Changing an antibody Fv against a SnoaL-like domain-containing protein

The target is a SnoaL-like domain-containing protein from Pseudomonadota.

Target sequence: MDTDKLIELTRNYVTLSNDHNLPFIQPLFADDATYHSAYFGEYKGSAVIHAMMTSFFTRFPDVHWEVAEYRGIEDNGVEFAFVITGLDASSGERVIRQGIERIYFTPDDLIKHIEVLKPHN

Starting Fv, with each chain numbered sequentially: VH: QVQLVQSGAEVKKPGASVKVSCKASGYTFTHIVIHWVRQAPGQGLEWIGYIFPIKGDAYYNQKFKNRVTMTRDTSTSTAYMELSRLRSEDTAVYYCAREPFIITTSRRGMDIWGQGTTLTVSS VL: DIQMTQSPSSLSASVGDRVTITCKASQSLSQGGKNKLNWYQQKPGKAPKLLIYAASSLQSGVPSRFSGSGSGTDFTLTISPVQAEDFATYYCQQSVGYSYTFGAGTKLELK

Here is the predicted structure of the unmutated complex.
Amino acid sequence: MDTDKLIELTRNYVTLSNDHNLPFIQPLFADDATYHSAYFGEYKGSAVIHAMMTSFFTRFPDVHWEVAEYRGIEDNGVEFAFVITGLDASSGERVIRQGIERIYFTPDDLIKHIEVLKPHN
Amino acid sequence: QVQLVQSGAEVKKPGASVKVSCKASGYTFTHIVIHWVRQAPGQGLEWIGYIFPIKGDAYYNQKFKNRVTMTRDTSTSTAYMELSRLRSEDTAVYYCAREPFIITTSRRGMDIWGQGTTLTVSS
Amino acid sequence: DIQMTQSPSSLSASVGDRVTITCKASQSLSQGGKNKLNWYQQKPGKAPKLLIYAASSLQSGVPSRFSGSGSGTDFTLTISPVQAEDFATYYCQQSVGYSYTFGAGTKLELK
């Protein structure tokens, strides 16, 4: 799969996430996709991932990801560092977090796996 | 050039079905939503639903849920809307329209529309 | 469903006038810090044409005499100055939820 295409698909996903567009995000996942987050745990299946994302946007109603650049990695993957900002509605405090995200794609351009990592010290 | 080209006019009797096609060109078909919208004579725009072509997931206006099916063929970049159990009030122009997502311009509403397909339902 | 109330249903104007069309939503259209409200123009026998997206962003190729404003539940399309080619029907449309809704339309006629 072309690395430039995978980066474009990843930019599309991040921008849809910043748009909070759950209906357009959901069909991007393979039915058996997995999501591993160092912050939130593990989720298996597109329906479970969608429910997690729904809860996340409810908790962080103005959340925004800032990404400077994307790079291709092995196994049809793309990696990017991010800075997330937003209001945590559960605490009333504004938060800033950094992380690294990796998105792996199927041959049919669907999201197969997402891994969210804490940054290295 | 980006365009959506729809199939030609249809005349149907009550109780029949119609299948309208919408062929896309000039962009990556699989990652852009296709909406279907209709307009009865002298009336406003009515949203029927949309299909996301990559997996074929569709959402329908509840009004049409039991009578409409949206499909696509990714090999021909063509979207389809089938409406069954036709009634005289289904007489309308049926449009397909895309709602793009482009990194440089963000989401933009329904920016490109097909030319419309006239359906007449009469006995 | 989010209901969209458009007013007026019709109005008359002369070339050179300033025209204002309003659209009111039954609930907030703000999502992710953006107002999910679009405006379309439709001339008889033609497909609709996108004018404004995200409440205030002008679509490429649309003249700057068209502008959108508003937030939350109350939105406005302004045409100033009205030109001869602007006589048409205008629709607002929301894209917040899983269902999309158009306003009933506002017909702009030559006085």

All structures and outcomes here come from computational prediction, and none has been measured in an experiment.

The first variant, heavy F101R in CDR-H3, is predicted to bind worse than the starting design. Heavy Phe101 rests against Asn12 and Leu16 on a target helix, whereas the arginine variant cannot be placed reliably. A charged side chain probably suits this partly nonpolar surface poorly.

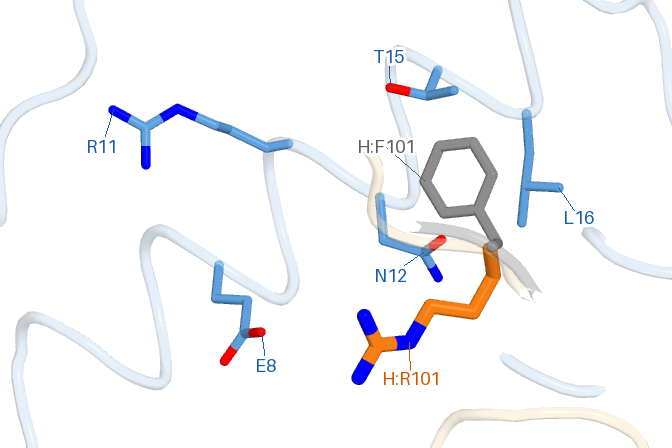
Heavy F101R near target Asn12, Thr15 and Leu16, with the old side chain in gray, the new one in orange and target residues in blue. The close-ups each come from a single predicted structure, whose polar contacts are dashed; the description keeps to bonds found in a majority of the models.

With light Q31I and K36S together in CDR-L1, computed binding goes down. Light Gln31 lies against target His20, and light Lys36 forms a salt bridge with target Asp19 and a hydrogen bond to its backbone. The variant's pose is uncertain. Serine cannot supply the lysine's charge, but either change could be responsible.

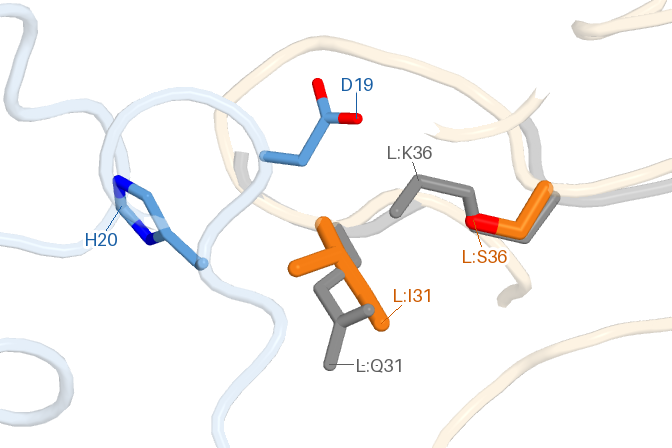
Light Q31I and K36S beside target Asp19 and His20.

Light V96N, in CDR-L3, is predicted to be beneficial and is carried forward in the best design so far. Neither valine nor asparagine touches the target consistently, so the contacts do not explain the gain.

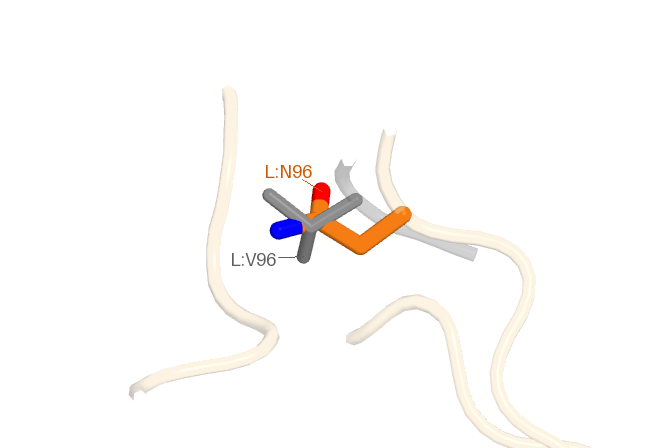
Light V96N, with no target residue close enough to draw.

On this new background, heavy F101L is computed to be unfavorable. The phenylalanine contacts target Asn12, Leu16 and Phe24. Leucine keeps Leu16 and Phe24 but loses Asn12, while light Lys36 adds packing against target Asp19. As the loop sits in this design, the smaller side chain may cover the helix less well.

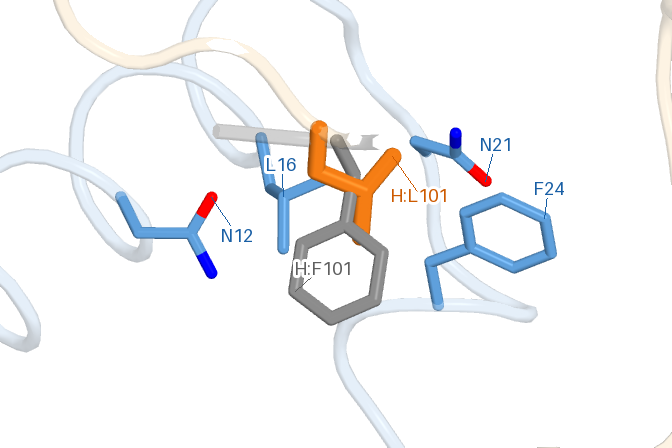
Heavy F101L among target Asn12, Leu16, Asn21 and Phe24.

Pairing light G32S in CDR-L1 with light Y98L in CDR-L3 sends computed binding sharply down. Light Gly32 only brushes target Asn18 and His20, while light Tyr98 packs against target Pro23 and hydrogen-bonds to His50. No dependable complex emerges for the pair. Loss of the aromatic side chain is a plausible cause, though the serine may contribute.

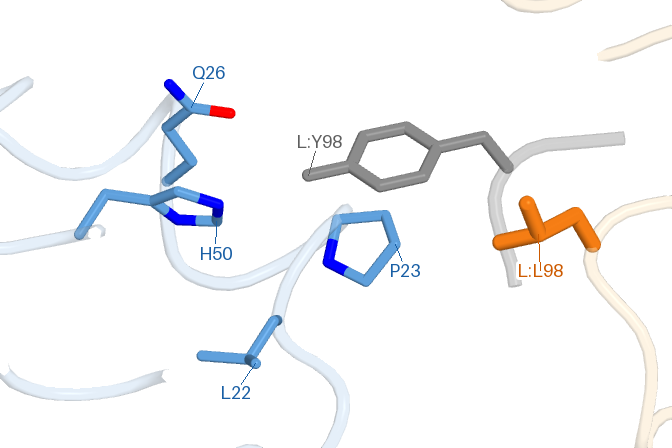
Light Y98L near target Leu22, Pro23, Gln26 and His50.

Heavy I103S, in CDR-H3, is predicted to be neutral and is not kept. Serine gives up the isoleucine's packing against target Glu8 and Asn12 but retains Arg11 and the hydrogen bond from its own backbone to Thr15. Elsewhere, light Tyr98 gains a hydrogen bond to target Gln26, and heavy His31 loses target Asp109. The backbone at this position may matter more than a bulky side chain.

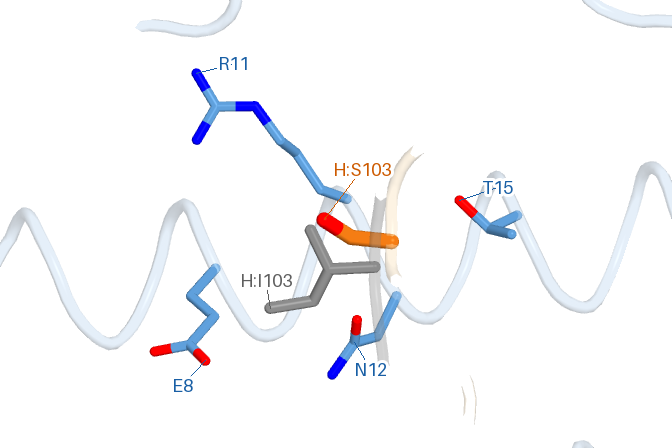
Heavy I103S alongside target Glu8, Arg11, Asn12 and Thr15.

The variant with light Y98S alone is predicted to bind far worse. Tyrosine reaches target Pro23 and His50, but with serine the binding arrangement is unresolved. This isolated change suggests that a small hydroxyl side chain cannot stand in for the reach and broad face of a ring.

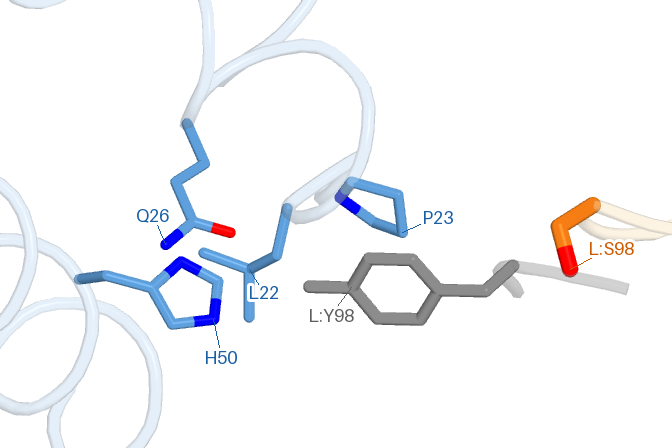
Light Y98S with target Leu22, Pro23, Gln26 and His50.

Heavy V33T in CDR-H1, combined with heavy I103M, is predicted to be strongly deleterious. Heavy Val33 touches target Phe24, and heavy Ile103 lies along the target helix from Glu8 to Thr15. The new contacts cannot be assigned with confidence. Threonine adds polarity beside an aromatic ring and methionine adds flexibility, but their effects cannot be separated.

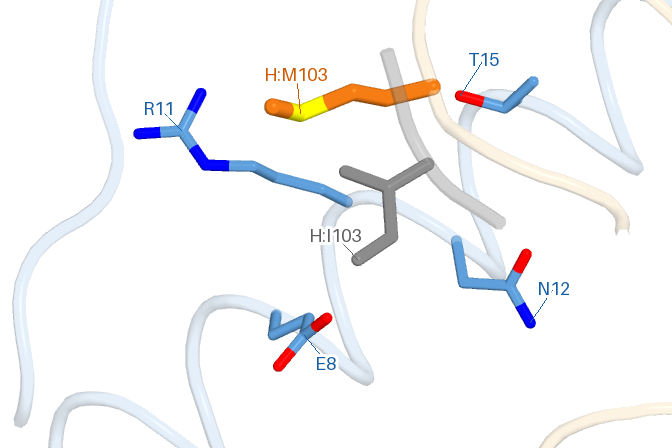
Heavy I103M near target Glu8, Arg11, Asn12 and Thr15.

Heavy K55R in CDR-H2 and light Y100F in CDR-L3 are together computed to be very unfavorable. Heavy Lys55 packs against target Pro27 and Leu110, hydrogen-bonds to the Phe29 backbone and forms a salt bridge with Asp31. Light Tyr100 merely grazes target Phe24. The variant has no trustworthy pose. Arginine keeps the charge, yet its broader tip may fit poorly, and the missing tyrosine hydroxyl could also matter.

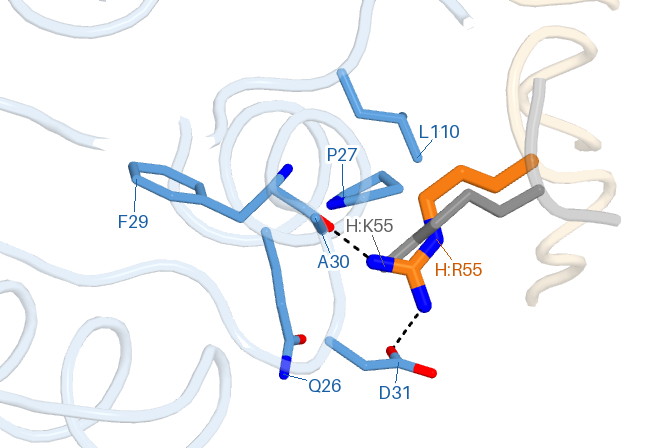
Heavy K55R among target Pro27, Phe29, Asp31 and Leu110.

With heavy E99M in CDR-H3, computed binding goes down steeply. The glutamate lies against target Phe24, which might seem a good partner for methionine, yet the variant cannot be positioned reliably. The glutamate may help organize the binder's loops, a role its target contact would not reveal.

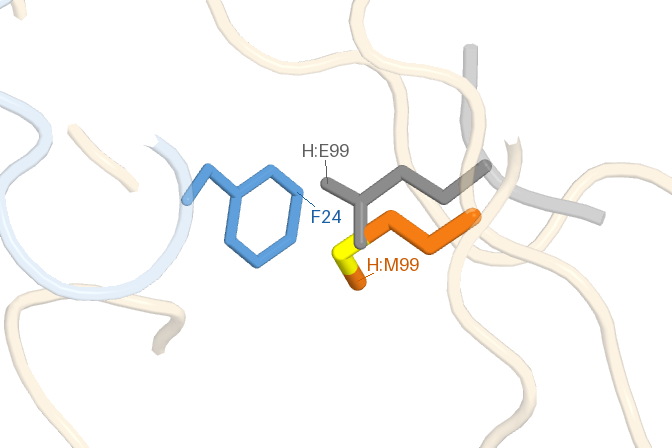
Heavy E99M beside target Phe24.

Light G97W, in CDR-L3, is predicted to bind much worse. Glycine makes only glancing contact with target Pro23, and tryptophan leaves the complex poorly defined. The large ring may crowd the interface or disturb a loop shape that depends on glycine.

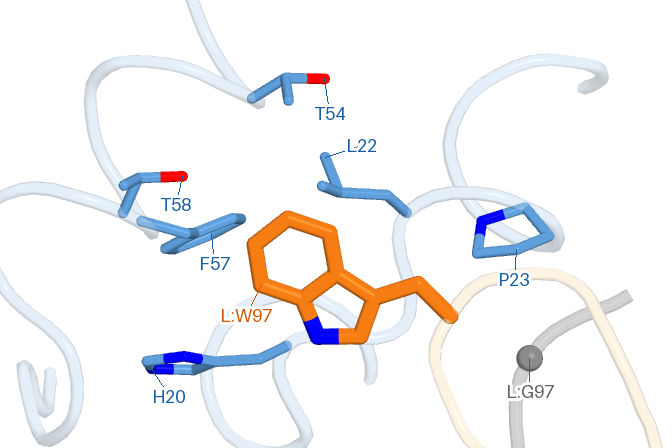
Light G97W with target His20, Leu22, Pro23 and Phe57.

Combining heavy I102L in CDR-H3 with light G97A is predicted to be highly deleterious. Heavy Ile102 skims target Glu8 and Asn12, as light Gly97 does target Pro23, and the variant yields no clear pose. Such faint contacts do not explain the loss. A need for glycine would fit both changes at light 97, although the leucine may share the blame.

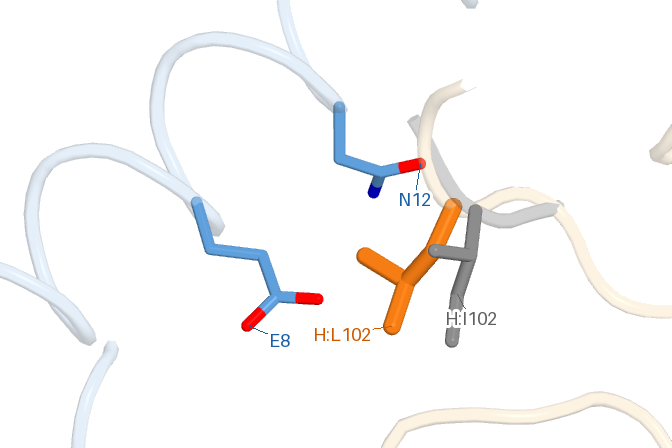
Heavy I102L next to target Glu8 and Asn12.

With heavy H31N in CDR-H1 and heavy D57I in CDR-H2, computed binding goes up greatly, and both changes join light V96N in the best design so far. Heavy His31 contacts target Leu9 and Asp109, whereas asparagine has no lasting partner. Heavy Asp57 hardly reaches target Pro27, whereas isoleucine packs against it, a sensible match for proline's nonpolar ring.

The contacts of CDR-H3 shift too. Heavy Phe101 trades packing against target Asn12 for a hydrogen bond to it from its own backbone, and gains target Pro27 and Leu28. Heavy Ile103 loses target Glu8. Better nonpolar coverage around target Pro27 may underlie the gain, but neither change can be credited alone.

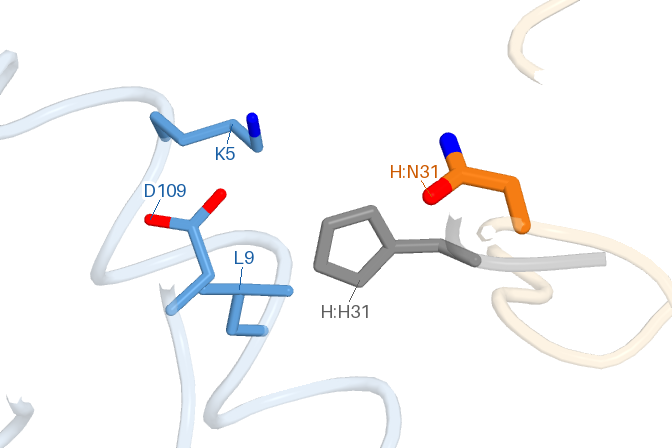
Heavy H31N near target Lys5, Leu9 and Asp109.

Heavy F101W with light Y98W leaves computed binding about level, and the pair is not kept. Heavy Trp101 preserves the phenylalanine's contacts and adds a hydrogen bond to the backbone of target Phe24. Light Trp98 packs against target Leu22, Pro23 and His50 but lacks the tyrosine's hydrogen bond. Elsewhere, light Gln31 gains target His20, heavy Ile54 loses target Leu110, and heavy Tyr59 swaps its bond to target Gln26 for packing against Pro23. These gains and losses may cancel.

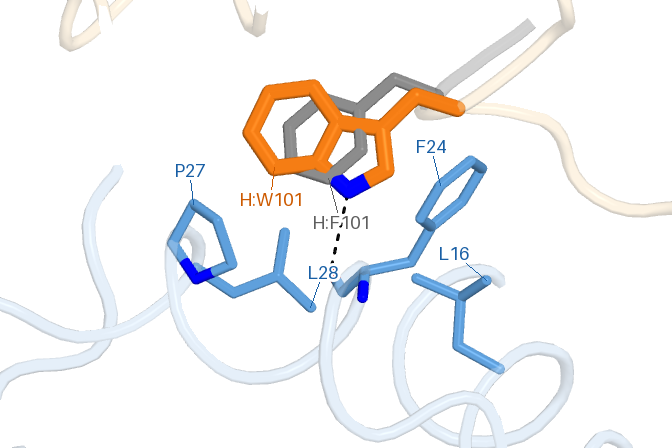
Heavy F101W among target Leu16, Phe24, Pro27 and Leu28.

Heavy F101L, now made in the presence of heavy Asn31 and Ile57, is predicted to bind better and is carried forward. Leucine keeps the backbone hydrogen bond to target Asn12 and the packing against Phe24 and Leu28, while giving up Pro27. Heavy Ile103 gains target Leu16, and heavy Ile102 loses target Leu9. The same change is computed to be unfavorable on the earlier background, where it removes the contact with target Asn12. With the backbone now making that contact, a smaller side chain may let the loop settle more comfortably.

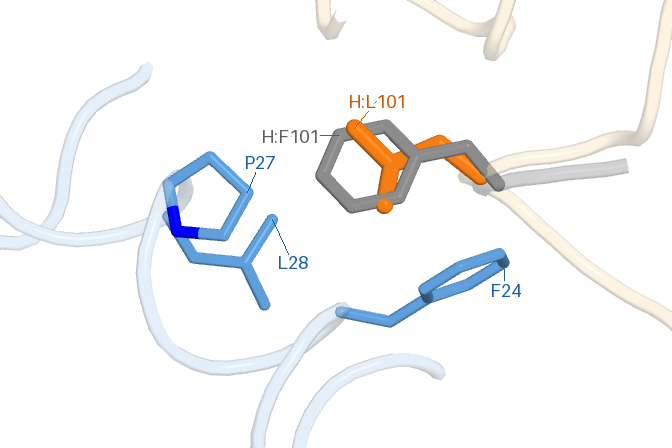
Heavy F101L beside target Phe24, Pro27 and Leu28.

Heavy I32L, in CDR-H1, is computed to be unfavorable. Neither side chain makes persistent contact with the target, but light Tyr98 loses its hydrogen bond to target His50. The effect is presumably indirect, perhaps passing through the packing that supports the loops.

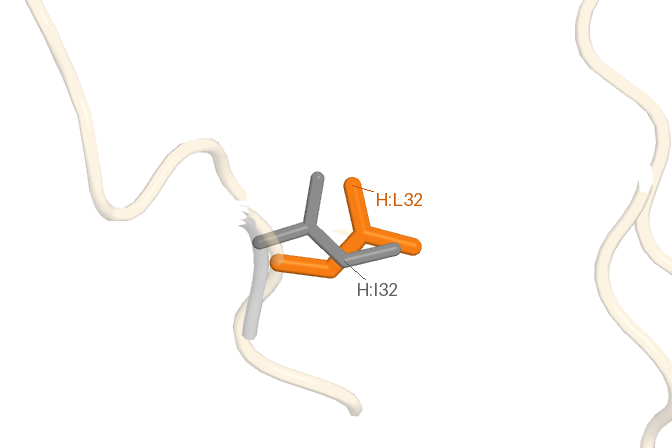
Heavy I32L, with no target residue near enough to show.

Heavy E99Y is predicted to bind far worse. The glutamate's contact with target Phe24 gives way to an uncertain complex. Since methionine fares similarly, the position seems to need glutamate's charge or shape more than added nonpolar surface.

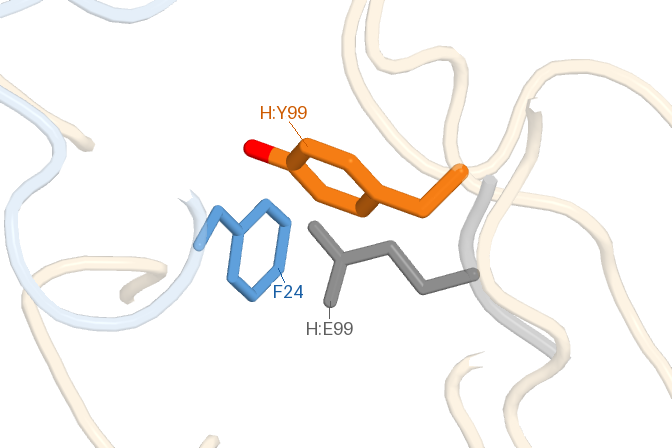
Heavy E99Y next to target Phe24.

The best design overall carries heavy H31N, D57I and F101L with light V96N. Its interface is modelled with confidence, and it is predicted to bind far better than the starting Fv.

Final sequence: VH: QVQLVQSGAEVKKPGASVKVSCKASGYTFTNIVIHWVRQAPGQGLEWIGYIFPIKGIAYYNQKFKNRVTMTRDTSTSTAYMELSRLRSEDTAVYYCAREPLIITTSRRGMDIWGQGTTLTVSS VL: DIQMTQSPSSLSASVGDRVTITCKASQSLSQGGKNKLNWYQQKPGKAPKLLIYAASSLQSGVPSRFSGSGSGTDFTLTISPVQAEDFATYYCQQSNGYSYTFGAGTKLELK

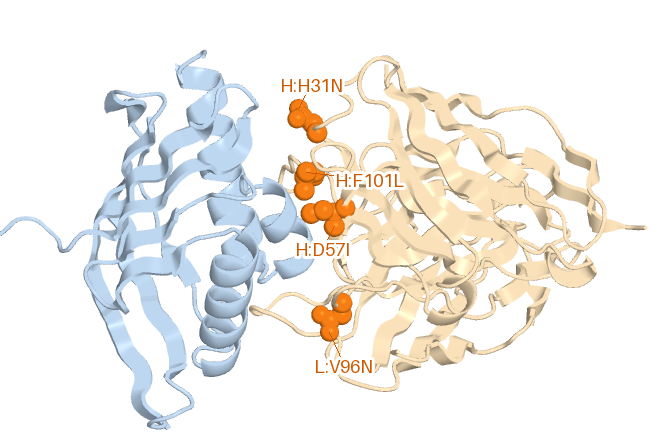
The final complex, with the target in pale blue, the binder in pale orange and the side chains that differ from the start as orange spheres.

Against this target, the predictions favor nonpolar coverage of the helical patch formed by Pro23, Phe24, Pro27 and Leu28, supplied by heavy Val33, Phe52, Ile54, Ile57 and Leu101. Heavy 101 does best with a hydrophobic side chain, whose preferred size depends on the surrounding design. Light 98 appears to need a large aromatic residue against target Pro23 and His50.

Around that patch, the favored design makes polar contacts. Heavy Lys55 pairs with target Asp31, heavy Tyr59 bonds to target Gln26, and the backbones of heavy Leu101 and Ile103 bond to target Asn12. Positive side chains at heavy Arg108, light Lys34 and light Lys36 meet target Asp19.

The predictions also favor keeping heavy Glu99, light Gly97, heavy Ile32 and light Asn96, even where direct contact is slight or absent. They argue against arginine at heavy 101, serine at light 98, bulk at light 97 and hydrophobic replacements at heavy 99. Replacing heavy Val33, heavy Lys55 or light Lys36 also looks risky, although that evidence comes only from paired changes.